A methionine at the very tip of the target chain sits beside a patch of strands and loops, where greasy side chains mix with exposed backbone. This is the binding site on our target, a deazaflavin-dependent oxidoreductase of the nitroreductase family from Mycobacteriaceae.

Target: MAIIEHTGRKSGKSYQTPVVAFVVGGTLSEVLNYGTKSDWVRNVESAGSAPVVHQGKRYELTSPRILPLDSAEPPPAVRVIRGPTRSALHATLTPP

Starting binder: MSLLEELARKFLREAKNIGQVEQALREVFREYLRRIGSDSPAAIARFQDFAQKAVQEFFKRQQ

Predicted complex (target, then binder):
Amino acid sequence: MAIIEHTGRKSGKSYQTPVVAFVVGGTLSEVLNYGTKSDWVRNVESAGSAPVVHQGKRYELTSPRILPLDSAEPPPAVRVIRGPTRSALHATLTPP
Amino acid sequence: MSLLEELARKFLREAKNIGQVEQALREVFREYLRRIGSDSPAAIARFQDFAQKAVQEFFKRQQ
Repeated sequence: MAIIEHTGRKSGKSYQTPVVAFVVGGTLSEVLNYGTKSDWVRNVESAGSAPVVHQGKRYELTSPRILPLDSAEPPPAVRVIRGPTRSALHATLTPP
Repeated sequence: MSLLEELARKFLREAKNIGQVEQALREVFREYLRRIGSDSPAAIARFQDFAQKAVQEFFKRQQ
């Protein structure tokens, strides 16, 4: 679980999007149930980073990548979420 | 009242900041999946849609 803060590419406004995320070994992985073209994914990719709230604490999401769920980098726990989506956002989660 | 609404009343009622909202939504998610016995994409999507509304409602109340 995490809440991602992201800035609209056109509006410049801040948005807060709750996501079902797995955080393991300083990485964040989120199964993209709404696809890779959702506003928060596009905004995070465009910015290259985003503030994140996880376990009640603030972090910085960096180096976002969209990866297949069955690739080597996402932790096995993301495979618990089964379904038609085949992609996850995978990123580094660092303290501010 | 839906299961998600029931769980939200239990866990989100006392949340006063975004960190507490995130922690409460984590508890709602865990208990929701446990009670329905499923982690299907539809169940997760239903939770994520509910969670978005809960976050929006939190900021609406922040006057």

The minibinder has 63 residues and meets the site with its second and third helices. All structures and binding changes here come from computer predictions, with nothing measured in a lab. Each trial mutates the parent, meaning the best binder so far, which stays in place unless a variant beats it.

What happens with G to F at position 19 and F to M at position 47?

Prediction: Computed binding goes down. Binder F19 spreads over target V53, G56, K57 and R58, but M47 loses target M1 and only grazes V20. Binder Q23 also leaves the target, so the added contacts may not cover the losses.

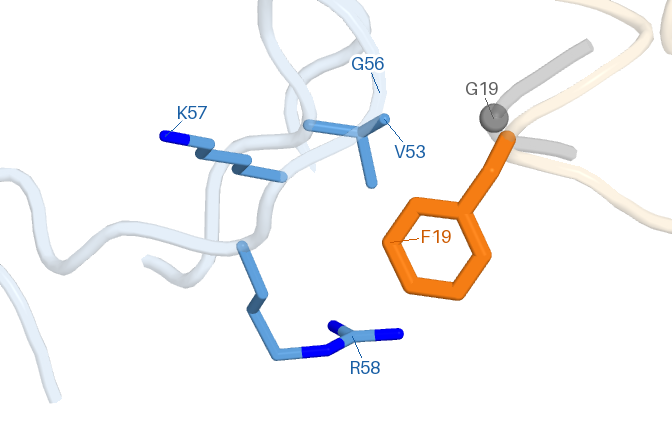
G to F at position 19 near target V53, G56, K57 and R58, with the old side chain gray, the new one orange and the target blue. These views use one predicted model apiece and draw its polar contacts as dashes; the text follows the consensus of the predictions, so the two can differ.

What about E to V at position 22 with Q to F at position 52?

Prediction: A large predicted loss, with no reliable binding arrangement. The parent's E22 hydrogen-bonds to the backbone of target Q55 and G56, which valine's side chain cannot do. The Q52 mutation may contribute too.

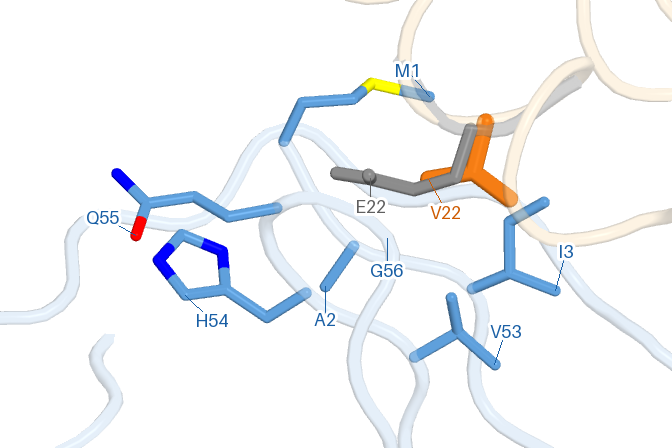
E to V at position 22, overlaid on the parent's pose near target Q55 and G56.

How do R to E at position 26 and Q to E at position 48 fare?

Prediction: The pair is predicted to boost binding and enters the parent. Binder E26 keeps the contact with target M1. E48 trades a hydrogen bond to target E30 for one to the V20 backbone and adds contact with V19, perhaps outweighing repulsion from E30.

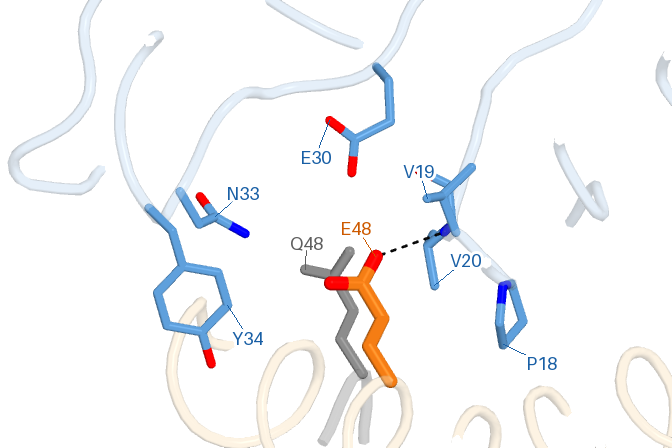
Q to E at position 48, with target V19, V20 and E30.

What follows from F to Y at position 29 and E to M at position 48?

Prediction: Computed binding falls sharply, and the model cannot place the binder confidently. Methionine cannot reproduce E48's hydrogen bond, while tyrosine adds a polar group to a ring that lay against greasy target V20. Either could hurt.

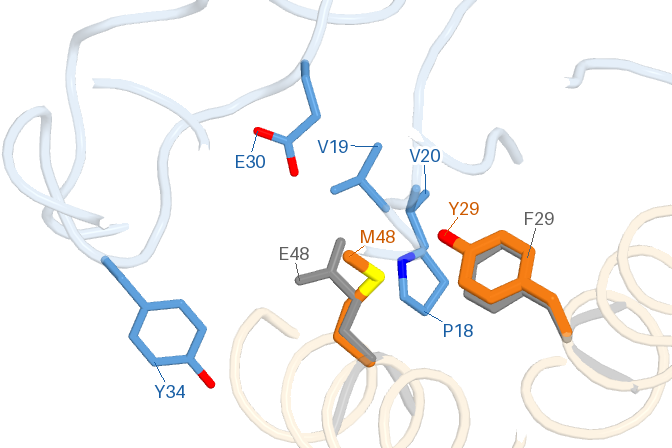
E to M at position 48 and F to Y at position 29, overlaid on the parent's pose near target V19 and V20.

What comes of E to P at position 27, D to R at position 39 and F to W at position 58?

Prediction: The predicted effect is strongly negative. None of the original residues holds the target steadily, yet the binder docks differently, with its R39 hydrogen-bonding to target Q16. Proline may distort the second helix.

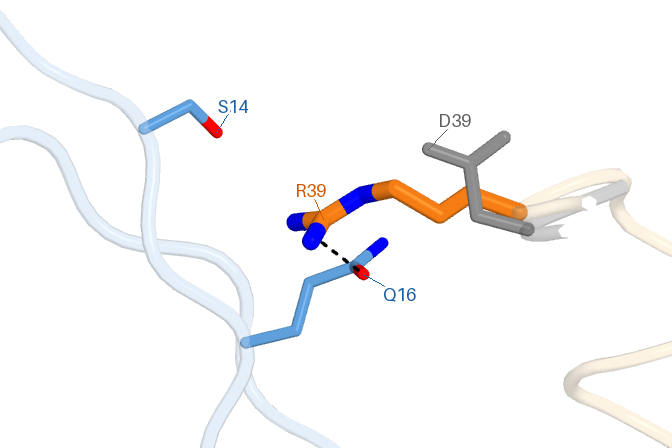
D to R at position 39 near target S14 and Q16, with the old binder overlaid on the new pose.

How about I to V at position 36, K to A at position 53 and F to L at position 59?

Prediction: Computed binding holds about level, so the parent stays. Binder positions 36 and 53 make no lasting target contact, and L59 rests against target Q16 as phenylalanine did.

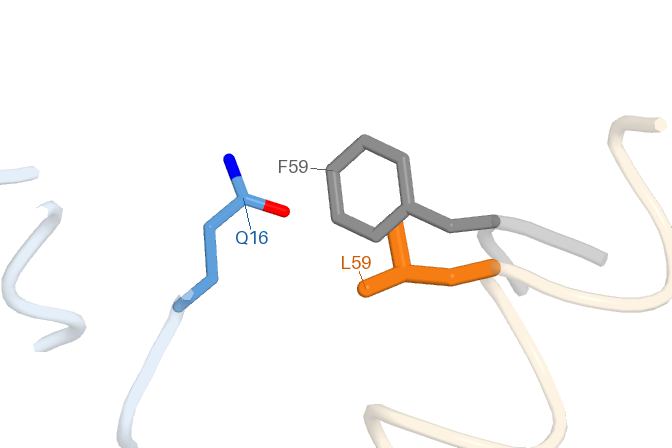
F to L at position 59, beside target Q16.

What do Q to E at position 23 and V to A at position 55 do?

Prediction: They are expected to reduce affinity. Binder E23 still meets target Q55 and G56, and A55 still meets P18, but E48 loses target V19. The smaller alanine may cover P18 less well.

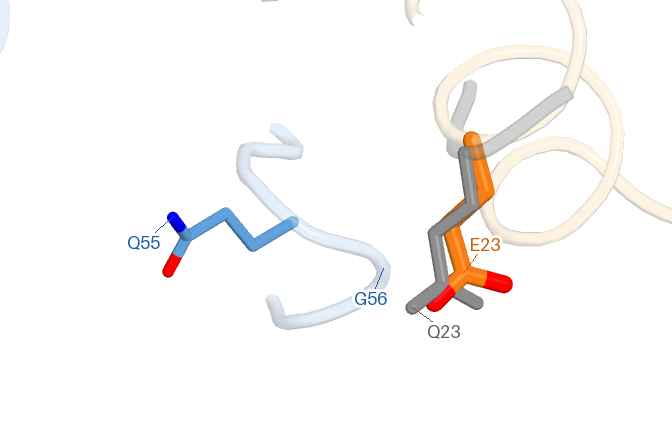
Q to E at position 23, beside target Q55 and G56.

And F to M at position 29 with A to V at position 45?

Prediction: A predicted gain, and both mutations carry forward. Flexible binder M29 reaches target M1 as well as V20, and V45 extends from target Y34 to N33. Binder Q52 also gains a hydrogen bond to the target's Q16 backbone. Fuller surface coverage plausibly helps.

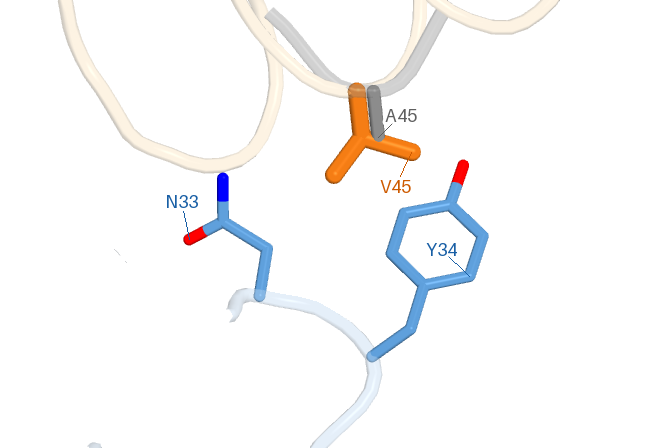
A to V at position 45, with target N33 and Y34.

What is the effect of E to L at position 22 and E to P at position 26?

Prediction: Computed binding drops steeply, leaving no trustworthy pose. Leucine cannot make E22's hydrogen bonds to the target backbone, and proline may kink the helix where it meets target M1.

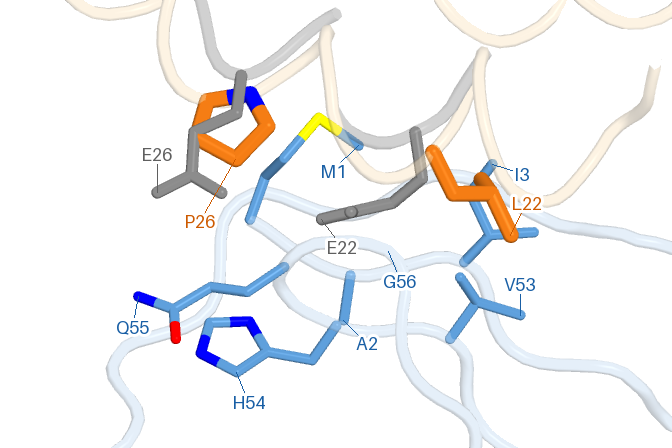
E to L at position 22 and E to P at position 26, overlaid on the parent's pose near target M1, Q55 and G56.

What about E to A at position 22 with E to Q at position 26?

Prediction: This is predicted to diminish binding greatly, and the docking is uncertain. Glutamine is a mild substitution, so suspicion falls on binder A22, which lacks both glutamate's reach toward target I3 and V53 and its hydrogen bonds.

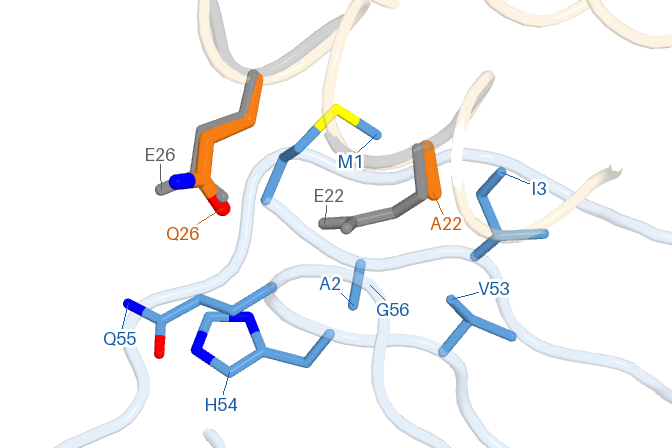
E to A at position 22 and E to Q at position 26, overlaid on the parent's pose near target M1, I3 and V53.

How do I to A at position 18 and F to V at position 59 perform?

Prediction: A large predicted loss. Binder A18 only brushes target I3, which isoleucine pressed against, and V59 hardly reaches target Q16. The smaller side chains probably leave gaps.

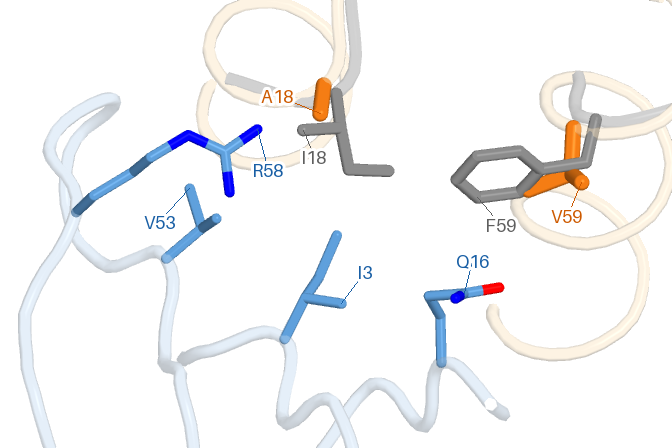
I to A at position 18 and F to V at position 59, with target I3 and Q16.

What happens with G to R at position 19, V to L at position 55 and F to L at position 59?

Prediction: Computed binding goes up, and this becomes the parent. Binder L55 adds target I3 and Q16 to its P18 contact, and R19 settles on target V53 and G56 despite positive R58 nearby. L59 only skims target Q16, so the other mutations seem likelier contributors.

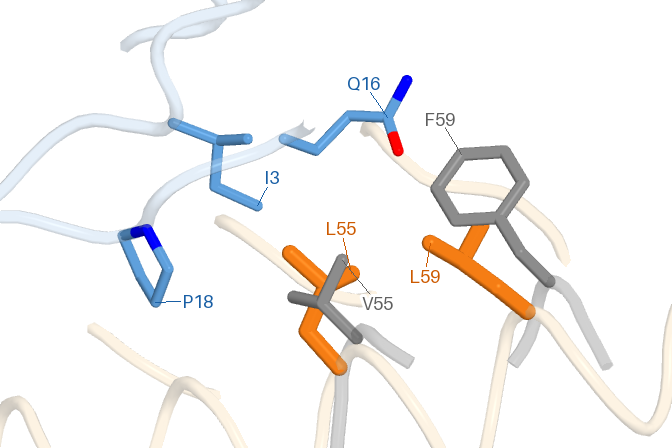
V to L at position 55 and F to L at position 59, with target I3, Q16 and P18.

What follows from D to F at position 39 and E to I at position 48?

Prediction: These are expected to reduce affinity sharply. Binder F39 makes no steady target contact. I48 still touches target V20 but loses V19 and the backbone hydrogen bond, a plausible cause.

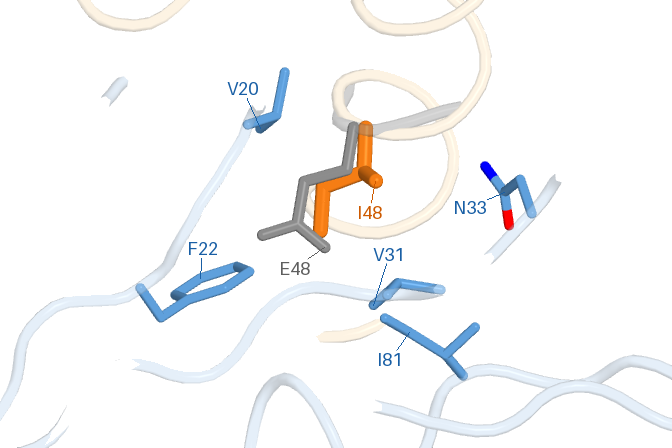
E to I at position 48 near target V20 and N33, with the old binder overlaid on the new pose.

And P to V at position 41 with F to L at position 47?

Prediction: The predicted effect is negative. Binder V41 sits more closely against target N33, but L47 retains only faint contact with target M1 and V20. Leucine may be too small to fill the ring's space.

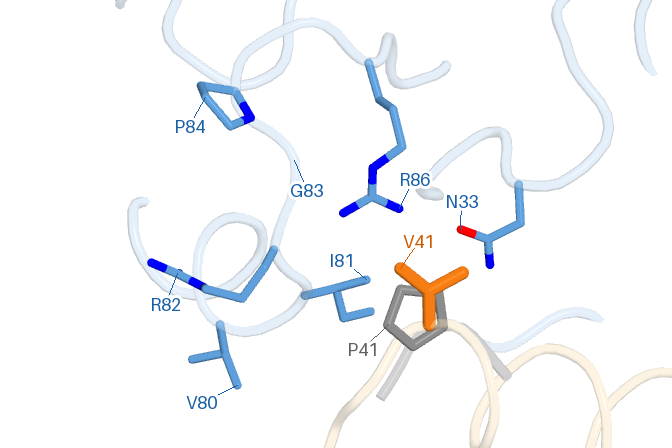
P to V at position 41, near target N33 and G83.

What do D to N at position 39 and E to A at position 48 bring?

Prediction: A steep predicted loss, without a dependable pose. Binder D39 had no steady target contact, so the likelier cause is alanine's inability to hydrogen-bond with the target's V20 backbone.

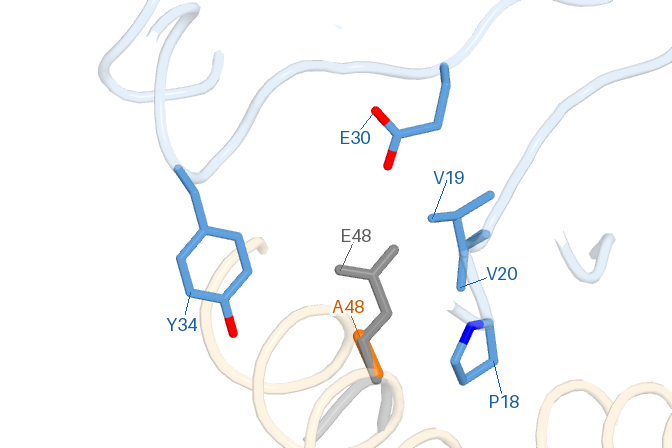
E to A at position 48, overlaid on the parent's pose near target V19 and V20.

What about D to S at position 39, F to Y at position 47 and Q to K at position 52?

Prediction: Computed binding goes far down. Binder Y47 keeps target V20 but loses M1, and K52 keeps target P18 but loses the hydrogen bond to Q16. S39's light touch on target V80 and I81 apparently cannot compensate.

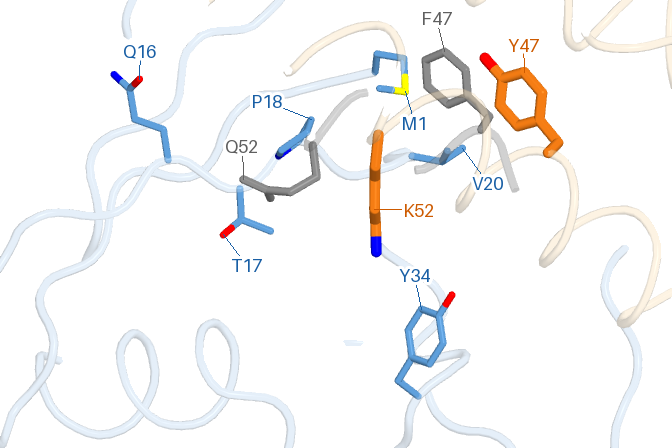
Q to K at position 52 and F to Y at position 47, with target M1, Q16, P18 and V20.

How do I to L at position 18 and E to P at position 26 fare?

Prediction: They are predicted to diminish binding severely, and no convincing complex emerges. Proline may disrupt the helix, though leucine could also fit target I3 differently.

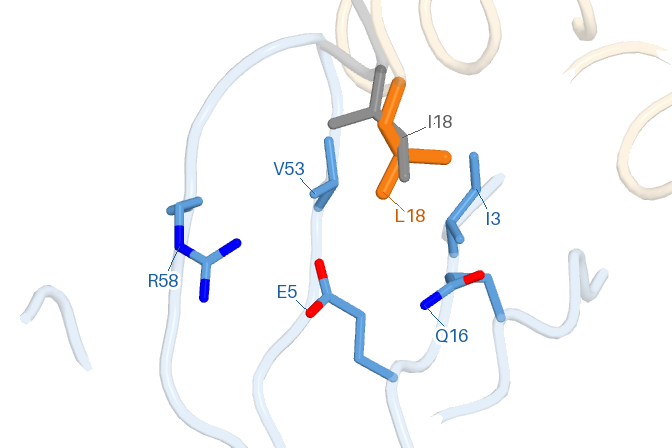
I to L at position 18, near target I3 and V53.

What comes of I to L at position 18, I to T at position 44 and L to F at position 55?

Prediction: The predicted effect is strongly negative. All the mutated positions keep their partners, and binder L18 adds target V53. However, binder R19 loses V53, and Q52 loses target Q16 and P18. Bulky F55 may displace its neighbor, but the contacts leave the cause open.

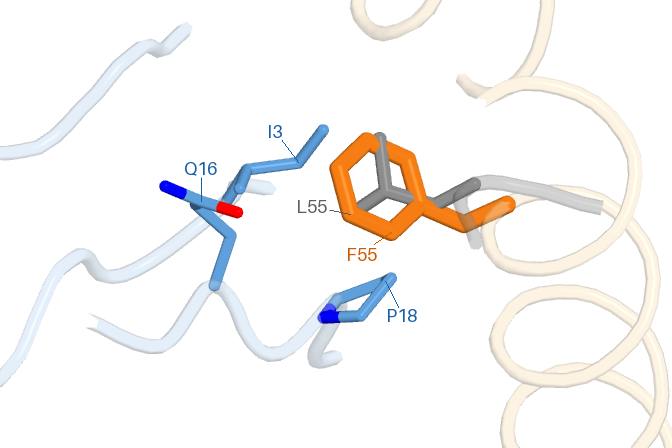
L to F at position 55, with target I3, Q16 and P18.

What happens with I to V at position 18 and E to I at position 48?

Prediction: Computed binding plunges, and the binder's placement is unreliable. Valine offers target I3 less surface, and isoleucine cannot supply the side-chain hydrogen bond to target V20.

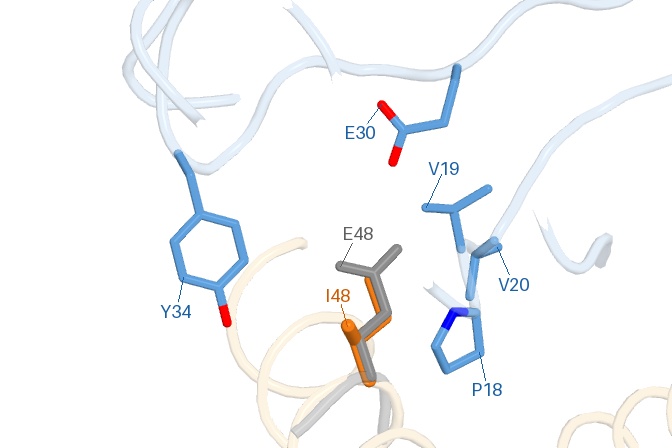
E to I at position 48, overlaid on the parent's pose near target V19 and V20.

The best design is the parent carrying R19, E26, M29, V45, E48, L55 and L59. Its predicted binding is far better than the start's, with a confidently modelled interface.

Final binder: MSLLEELARKFLREAKNIRQVEQALEEVMREYLRRIGSDSPAAIVRFEDFAQKALQEFLKRQQ

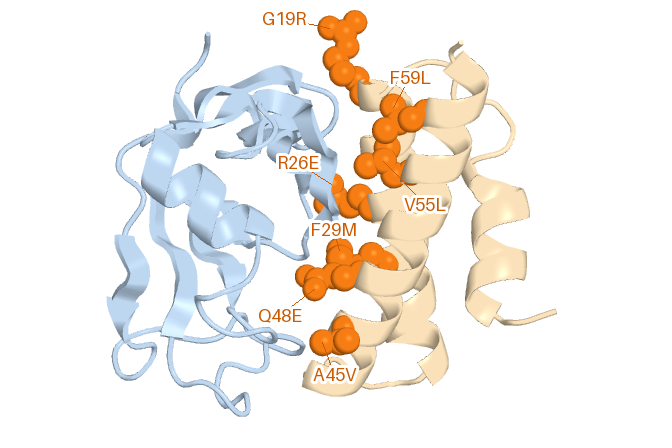
The final complex, with the target pale blue, the binder pale orange and side chains that differ from the start as orange spheres.

So what does this target want? Mutations always came in groups, so individual roles are inferred. The predictions favor polar side chains that reach exposed target backbone: binder E22 for Q55 and G56, E48 for V20, and Q52 for Q16. Around these they favor well-fitted greasy residues: binder I18 on target I3, M29 and F47 by V20 and M1, V45 on N33 and Y34, and L55 across I3, Q16 and P18. Nearby like charges appear tolerable at binder R19 and E48.

The predictions argue against nonpolar replacements at binder positions 22 and 48, smaller residues at 18 and 55, swapping out F47, and proline in the middle of the second helix.